# A nanobody against an Erysipelotrichaceae transcriptional repressor

The binder covers a surface of this repressor that runs from a helical patch, across a polar loop, to a strand flanked by cysteine-bearing loops. All structures and outcomes here are computed, and none has been tested experimentally.

Target: MRLTKHRKQILDIFMESLDNLYSADMLYEVLDKQINIATIYRTLELFQKEGLLAKSIIDGSAYYYYTAKDHHHYMICLQCHSKIKIDCMVHHAIDDTASKEGFQVKQHDLTVYGYCKNCHK

Starting nanobody: QVQLQESGGGLVQPGGSLRLSCAASGLASRIMMSGWFRQAPGKEREFVAMINSFTKFTDYADSVKGRFTISRDNGKNTVYLQMDSLKPEDTAVYYCAASRRNSPYWREPEVYSSWGQGTQVTVSS

Folding the sequences together gives this model.
């Protein structure tokens, strides 16, 4: 993938704040509206296709966060959008089952959605 | 790279109201969370309120809930704290804080990277 000036500017926003979820509209504002919104949409789709970003749908809107093709999984708060890393052994359970069944795992996705301790009742 | 300036403090009688303002400059468009903290003499700085710049989610310390309202003016990069039904216990220096990181630990001062110089609020007869 080729990093143009605008693609680098967008990627840098994610790299500066690894904890953040960004929508296209948020990036438009964060970049002081200096990059066309259509360019932001296309760039987010490209970065997701290349495995640099993961996508989450919250209340019908797409949000993206940096993942760099690592196998980390997250809990995402539907209210405050806090992203909490899962350090569980879920990969181990998947590998065990795949081995027993003779299944060749290509990929898996796991994102947990809910409410953090500050946002639930 | 974000500069914060509070204004609107002063002397007010119990039961009165004040509105604090926090103007952000520099890379203000990157602020993800804004908060108000306060520090009374001899006490630690304590959480008052926070607002998320984009989701507009808010949180308040129990001691001010129902009396204080945090808000944000999207066009002016300014955060407000409307303080109603003020009590002598609200007397403190009030600080505006900002972070470009979203964190569930927004009540902790340590998660905020930018701070104002503070504005004095005194509630006294």
């Amino acid at each position: 993938m080729r990093l143009t000036k605008h693609r680098k500017q967008i990627l840098d926003i994610f790299m500066e704040s690894l904890d953040n979820l960004y929508s296209a509209d948020m990036l438009y504002e964060v970049l002081d509206k200096q990059i066309n919104i259509a360019t932001i949409y296309r760039t987010l789709e490209l970065f997701q296709k290349e495995g640099l970003l993961a996508k989450s749908i919250i209340d019908g809107s797409a949000y993206y966060y940096y993942t760099a093709k690592d196998h980390h999984h997250y809990m995402i708060c539907l209210q405050c959008h806090s992203k909490i890393k899962i350090d569980c052994m879920v990969h181990h359970a998947i590998d065990d089952t795949a081995s027993k069944e003779g299944f060749q795992v290509k990929q898996h996705d796991l994102t947990v959605y809910g409410y953090c301790k500050n946002c639930h009742k | 790279q974000v500069q914060l300036q509070e204004s609107g403090g002063g002397l007010v009688q119990p039961g009165g109201s004040l509105r604090l303002s926090c103007a952000a400059s520099g890379l203000a468009s990157r602020i993800m969370m804004s908060g108000w903290f306060r520090q009374a003499p001899g006490k630690e700085r304590e959480f008052v309120a926070m607002i998320n710049s984009f989701t507009k989610f808010t949180d308040y310390a129990d001691s001010v809930k129902g009396r204080f309202t945090i808000s944000r003016d999207n066009g002016k990069n300014t955060v407000y704290l409307q303080m109603d039904s003020l009590k002598p216990e609200d007397t403190a220096v009030y600080y505006c804080a900002a972070s470009r990181r979203n964190s569930p630990y927004w009540r902790e001062p340590e998660v905020y990277s930018s701070w104002g110089q503070g504005t004095q609020v005194t509630v006294s007869s």

Numbering is sequential along each chain, with no antibody scheme. Each trial modifies the working design, the best so far, and is compared with it.

## The helical patch and neighboring strand

Q: Could M32V with W106Y cost the binder some of its predicted grip?

A: Yes, the modelled grip loosens sharply. The binder's Met32 (CDR1) lies against target Asn20, Tyr22 and Met26, and its Trp106 (CDR3) against target Cys80 and Asn118. Both replacements are smaller, but the variant cannot be placed reliably, so the cause is uncertain.

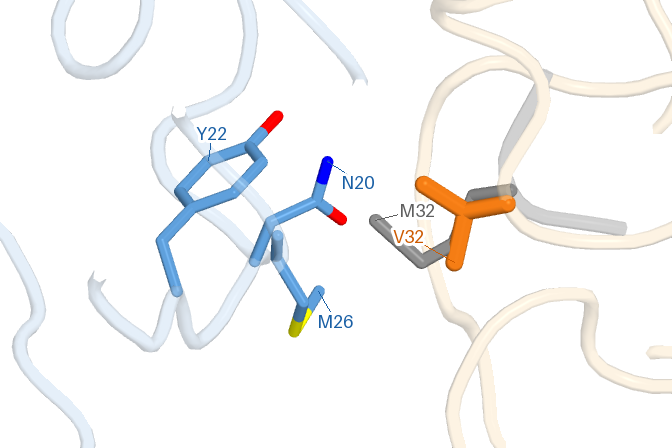
M32V beside target Asn20, Tyr22 and Met26, with the old side chain gray, the new one orange and target residues blue. Only one of the repeated predictions is pictured each time, with dashes for its possible hydrogen bonds; some don't hold up in repeat predictions, and the text doesn't count them.

Q: I can only afford variants predicted to bind better. Does S29E, N52R, F54L and T55S together qualify?

A: No, predicted binding falls steeply, and no dependable pose emerges. The binder's Ser29 originally hydrogen-bonds to target Asp32, which might repel a glutamate. In CDR2, Asn52 grazes target Cys80, Phe54 covers target Met26 and Val30, and Thr55 meets target His81. No single substitution can be blamed.

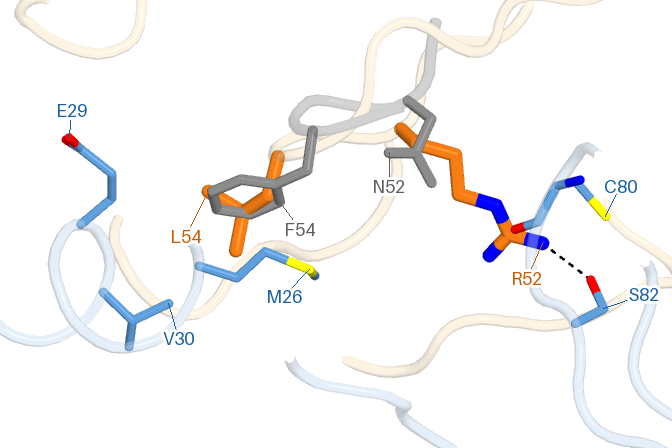
F54L and N52R near target Met26, Val30 and Cys80.

Q: Is F54L with N102Q a predicted gain, loss or neutral change in binding?

A: A loss. The binder's Leu54 keeps target Met26 and Val30 and adds Tyr22, but CDR1 loses contacts with target Met26, Val30 and Asp32. In CDR3, Gln102 trades asparagine's hydrogen bonds to the target's Cys80 and His81 backbone for one to Ser82. Either disturbance could matter.

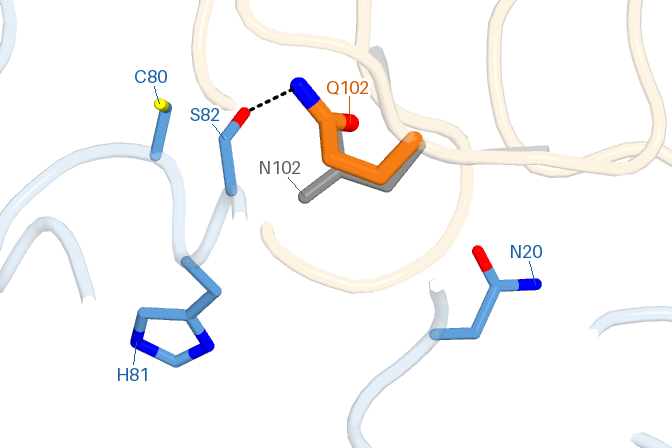
N102Q among target Asn20, Cys80, His81 and Ser82.

## The polar and cysteine-bearing loops

Q: Might F57E with R100K weaken the modelled grip?

A: No, it stays about as before. The binder's Glu57 keeps phenylalanine's contacts with target Gln79 and Cys119, adding Cys80 and a hydrogen bond to Gln79. Its Lys100 retains backbone bonds to target Ser17 and Asn20 and forms a salt bridge with Glu16. These additions bring no evident benefit.

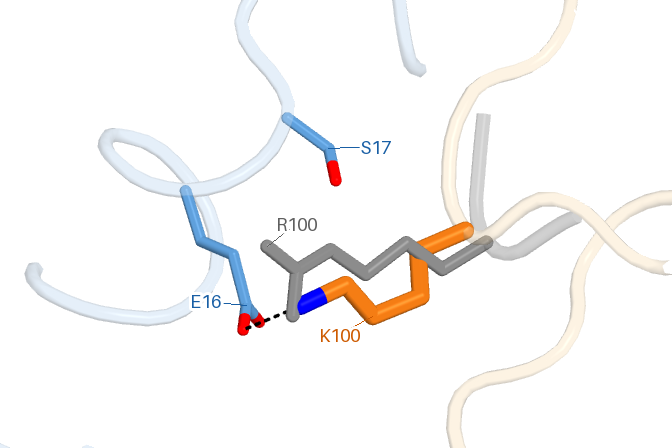
R100K beside target Glu16 and Ser17.

Q: Does N52D with P104Q earn a place on a budget reserved for predicted improvements?

A: No, predicted binding is flat. Binder position 52 still only brushes target Cys80. Position 104 shifts from target Ser82 to Ile84 and keeps its backbone bond to Asn118, an interaction that does not require proline.

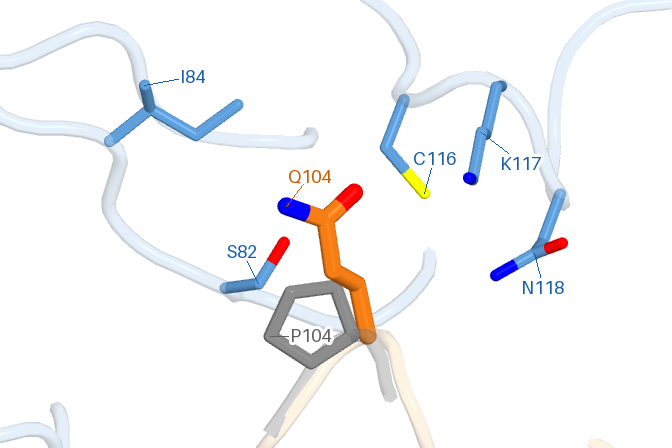
P104Q near target Ser82, Ile84 and Asn118.

Q: How should M32L, S103N, W106N and E110S together be labelled for predicted binding?

A: Loss. The binder's Leu32 touches target Asn20 but misses Tyr22 and Met26, perhaps because branched leucine lacks methionine's reach. Its Asn106 replaces tryptophan's broad packing with a hydrogen bond to target Asn118. Binder positions 103 and 110 make no lasting contact either way.

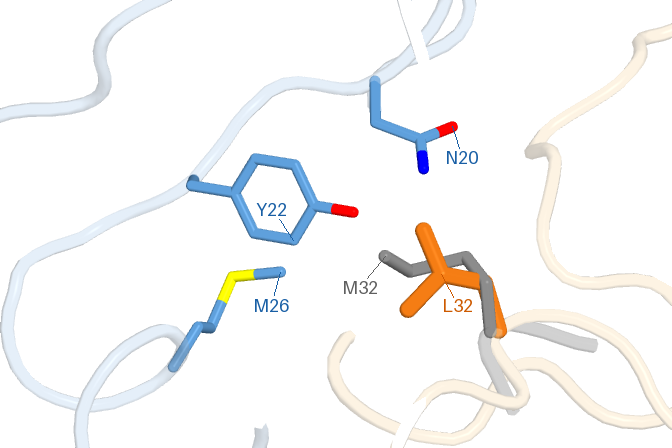
M32L beside target Asn20, Tyr22 and Met26.

Q: Could M33I with R101S loosen the predicted hold?

A: No, the modelled hold tightens, and both substitutions enter the working design. Binder position 33 stays clear of the target, while Ser101 gives up arginine's salt bridge with target Asp19 and merely skims Ser17 and Asn20. The contacts do not explain the gain.

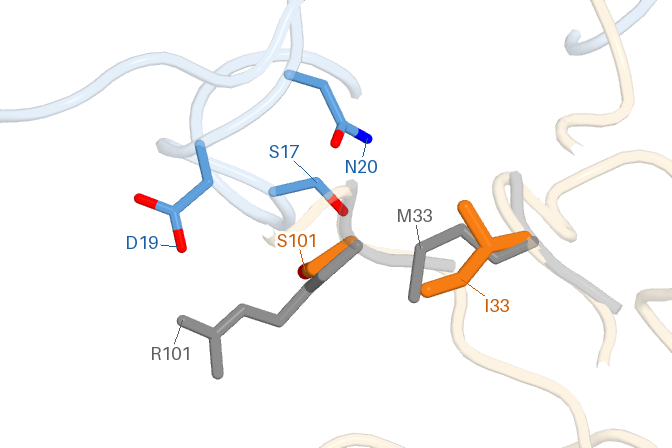
R101S and M33I, with target Ser17, Asp19 and Asn20.

Q: Is R100L with R107E worth funding as a predicted improvement?

A: No, computed binding holds level. The binder's Arg100, which in this working design forms a salt bridge with target Glu16, loses that link and its bond to Ser17 on becoming leucine. Its backbone bond to target Asn20 survives, and binder Arg30 picks up Ser17, possibly compensating. Binder position 107 has no steady contact.

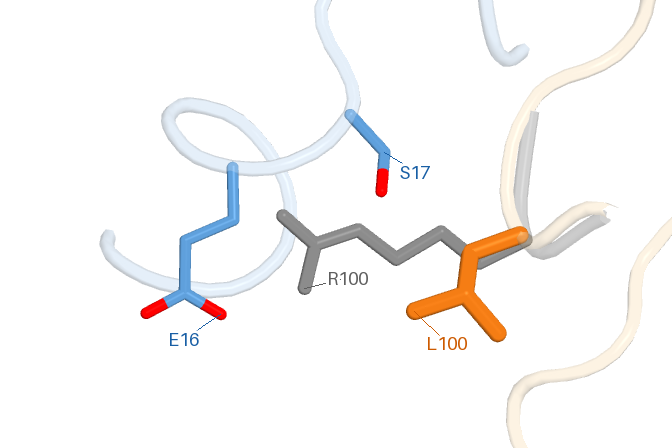
R100L beside target Glu16 and Ser17.

Q: Gain, loss or neutral: what is predicted for F57Y with P104K?

A: Neutral. The binder's Tyr57 preserves packing against target Gln79, Cys80 and Cys119 and adds a hydrogen bond to the Asn118 backbone. Its Lys104 leaves target Ser82 but keeps the backbone bond to Asn118. Both positions appear tolerant.

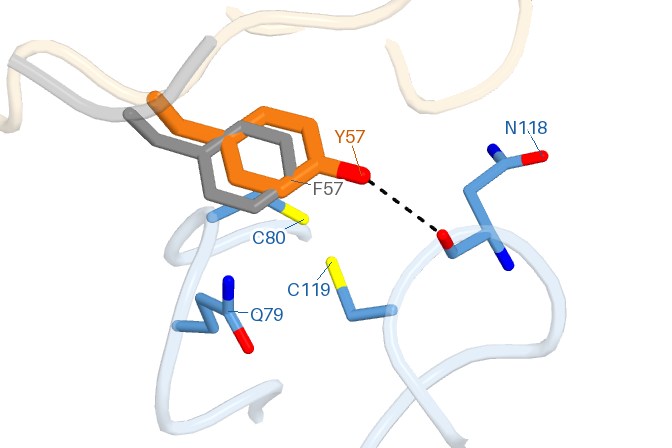
F57Y among target Gln79, Cys80, Asn118 and Cys119.

## The strand and its surroundings

Q: Could N102T with S103G cost some predicted grip?

A: Yes, the modelled grip loosens. The binder's Thr102 keeps its backbone bond to target Asn20 but loses those to the Cys80 and His81 backbone, plausibly because it is shorter than asparagine. Binder Gly103 gains a backbone bond to target Ser82, though glycine may also make the loop floppier.

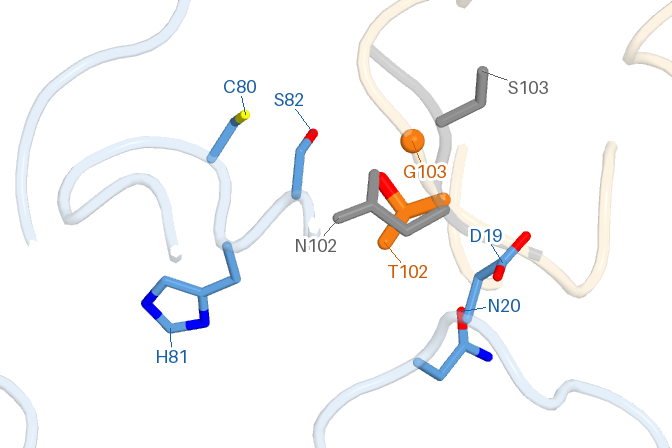
N102T and S103G near target Asn20, Cys80, His81 and Ser82.

Q: With money only for predicted gains, should I order the variant with T55L, F57A, N102F and W106Y?

A: No, predicted binding barely moves. The binder's Phe102 replaces the bonds to target Cys80 and His81 with packing against Cys80 and Ser82, and Leu55 adds Cys80 to its His81 contact. This may offset what the binder's smaller Ala57 and Tyr106 surrender around target Cys80 and Cys119. W106Y is tolerated here, casting more suspicion on M32V in the first trial.

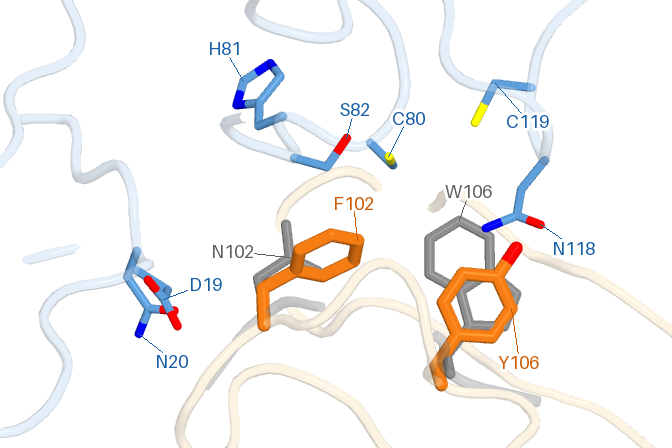
N102F and W106Y near target Cys80, Ser82 and Asn118.

Q: Which label fits the predicted binding of F54L with P104L?

A: Loss. The binder's Leu104 exchanges target Ser82 for Ile84, Cys116 and Lys117. Its Leu54 again adds target Tyr22, and again binder Met32 loses target Met26 while Ser29 loses target Asp32. The repetition suggests that leucine at 54 unsettles CDR1.

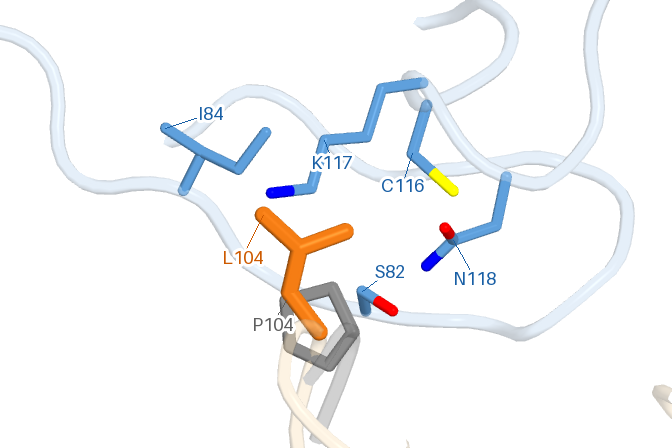
P104L among target Ser82, Ile84, Cys116 and Lys117.

## CDR1 and CDR2 over the helices

Q: Might M32L with Y105D slacken the predicted grip?

A: Yes, it slackens in the model. Where Tyr105 only grazes target Lys117, the binder's Asp105 forms a salt bridge, but Leu32 once more misses target Tyr22 and Met26. That lost packing probably outweighs the charge pair.

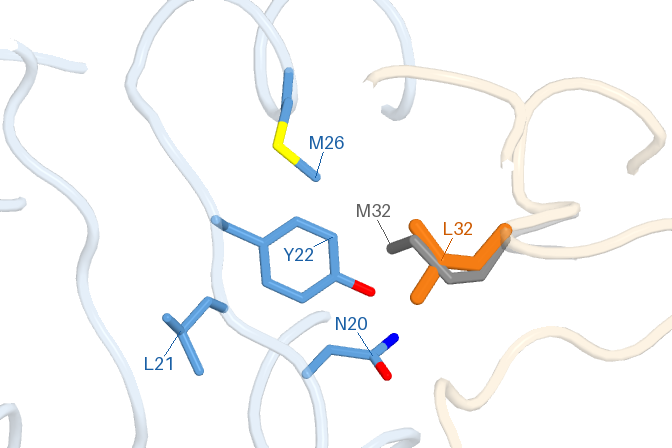
M32L near target Asn20, Leu21, Tyr22 and Met26.

Q: Does S29A with F54I pass my test of better predicted binding?

A: No, predicted binding drops heavily. Without a hydroxyl, the binder's Ala29 loses hydrogen bonds to target Asp32 and the Val30 backbone. Its Ile54 keeps target Met26 but not Val30, and binder Met32 slips off target Tyr22. New CDR2 bonds to the target's Gln79 and Cys80 backbone apparently cannot offset the thinner coverage of the helix.

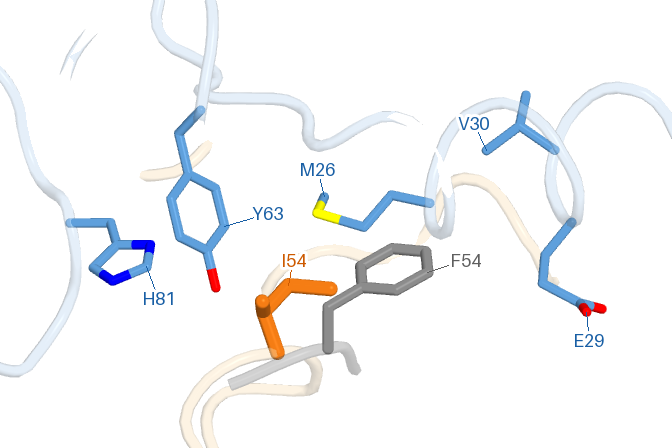
F54I beside target Met26, Glu29 and Val30.

Q: Do S29K, M32Y, F57G and R100L together give a predicted gain, loss or neither?

A: A gain, and all four join the working design. The binder's Tyr32 preserves packing against target Asn20, Tyr22 and Met26 and adds a hydrogen bond to the Leu21 backbone. Its Lys29 gives up serine's hydrogen bonds and rests against target Asp32, a complementary charge. Binder Gly57 loses contact, and Leu100 keeps only its backbone bond to target Asn20. Since trimming 57 and 100 came without penalty earlier, CDR1 is the likelier source, though nothing isolates it.

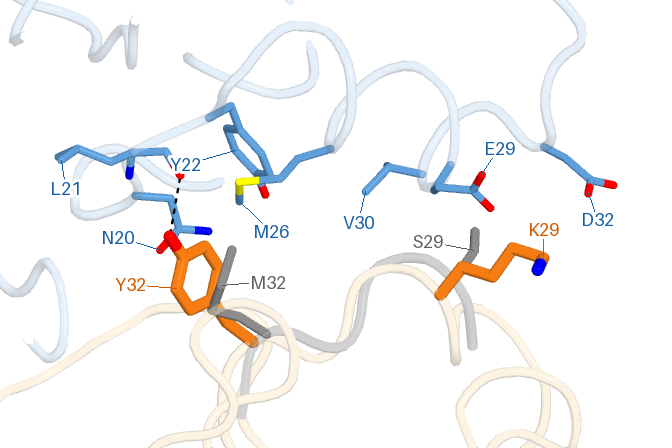
M32Y and S29K with target Asn20, Leu21, Tyr22, Met26 and Asp32.

Q: Could F54Y with T55S erode the predicted hold?

A: Yes, the modelled hold weakens. The binder's Tyr54 keeps target Met26 but loses Val30, perhaps because a hydroxyl suits this greasy patch poorly. Its Ser55, lacking threonine's methyl, leaves target Cys80 and His81 and only grazes Gln79.

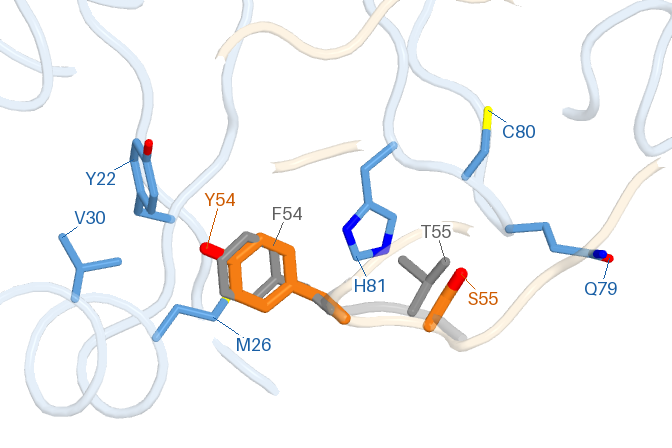
F54Y and T55S near target Met26, Val30, Cys80 and His81.

Q: Would K29S, Y32L, S101R and S103Y together merit my budget for predicted improvements?

A: No, predicted binding falls sharply, with no trustworthy pose. The substitutions remove the binder's lysine beside target Asp32 and its tyrosine against target Tyr22 and Met26, while adding bulk near target Asn20 and Ser82. Leucine at 32 again accompanies a loss, but its share is unknown.

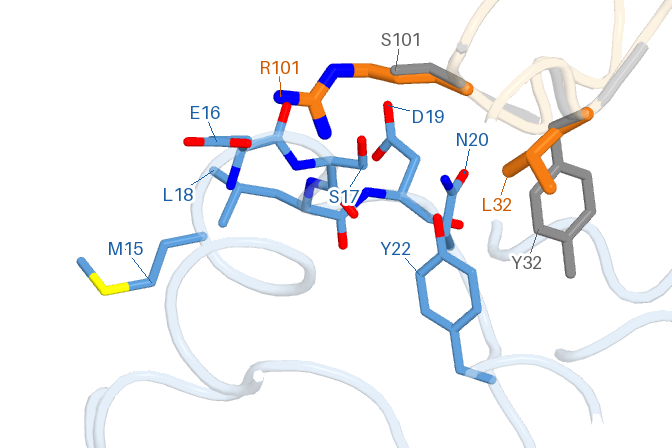
Y32L and S101R, laid onto the earlier design's pose, near target Asp19, Asn20 and Tyr22.

## The whole interface

The best design carries S29K, M32Y, M33I, F57G, R100L and R101S. It is predicted to bind far better than the start, with a confidently modelled interface.

Final nanobody: QVQLQESGGGLVQPGGSLRLSCAASGLAKRIYISGWFRQAPGKEREFVAMINSFTKGTDYADSVKGRFTISRDNGKNTVYLQMDSLKPEDTAVYYCAASLSNSPYWREPEVYSSWGQGTQVTVSS

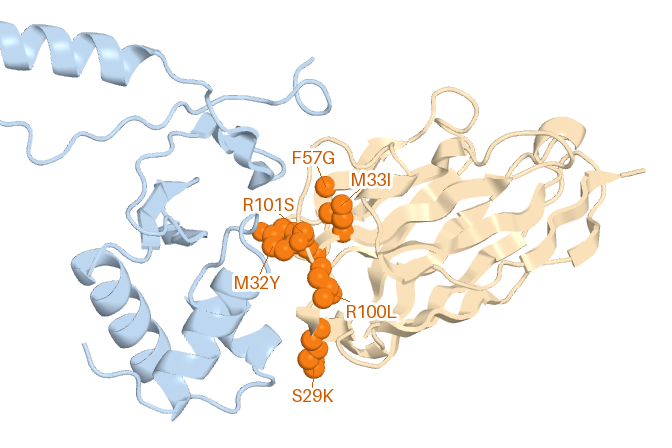
The final complex, with the target pale blue, the binder pale orange and side chains that differ from the start as orange spheres.

The predictions favor close coverage of target Tyr22, Met26 and Val30, using tyrosine or methionine at binder position 32 and phenylalanine at 54. Every variant introducing leucine or valine at 32, or replacing Phe54, fares worse, although always alongside other substitutions. Binder Arg30, never varied, packs against target Ile13 and Val30 and pairs with Glu16. Lysine or serine at binder position 29 suits target Asp32, whereas glutamate and alanine appear only in large losses.

Around target Cys80 and His81, the predictions favor binder Asn102 for hydrogen bonding and Thr55 and Trp106 for packing. Phe102, Leu55 and Tyr106 are tolerated together, while glutamine or threonine at 102 and serine at 55 are best avoided. Binder positions 100 and 104 hold target Asn20 and Asn118 through their backbones and accept varied side chains, and 57 needs no side chain at all. Extra salt bridges at the rim show no predicted benefit, and the models favor keeping the helical patch covered.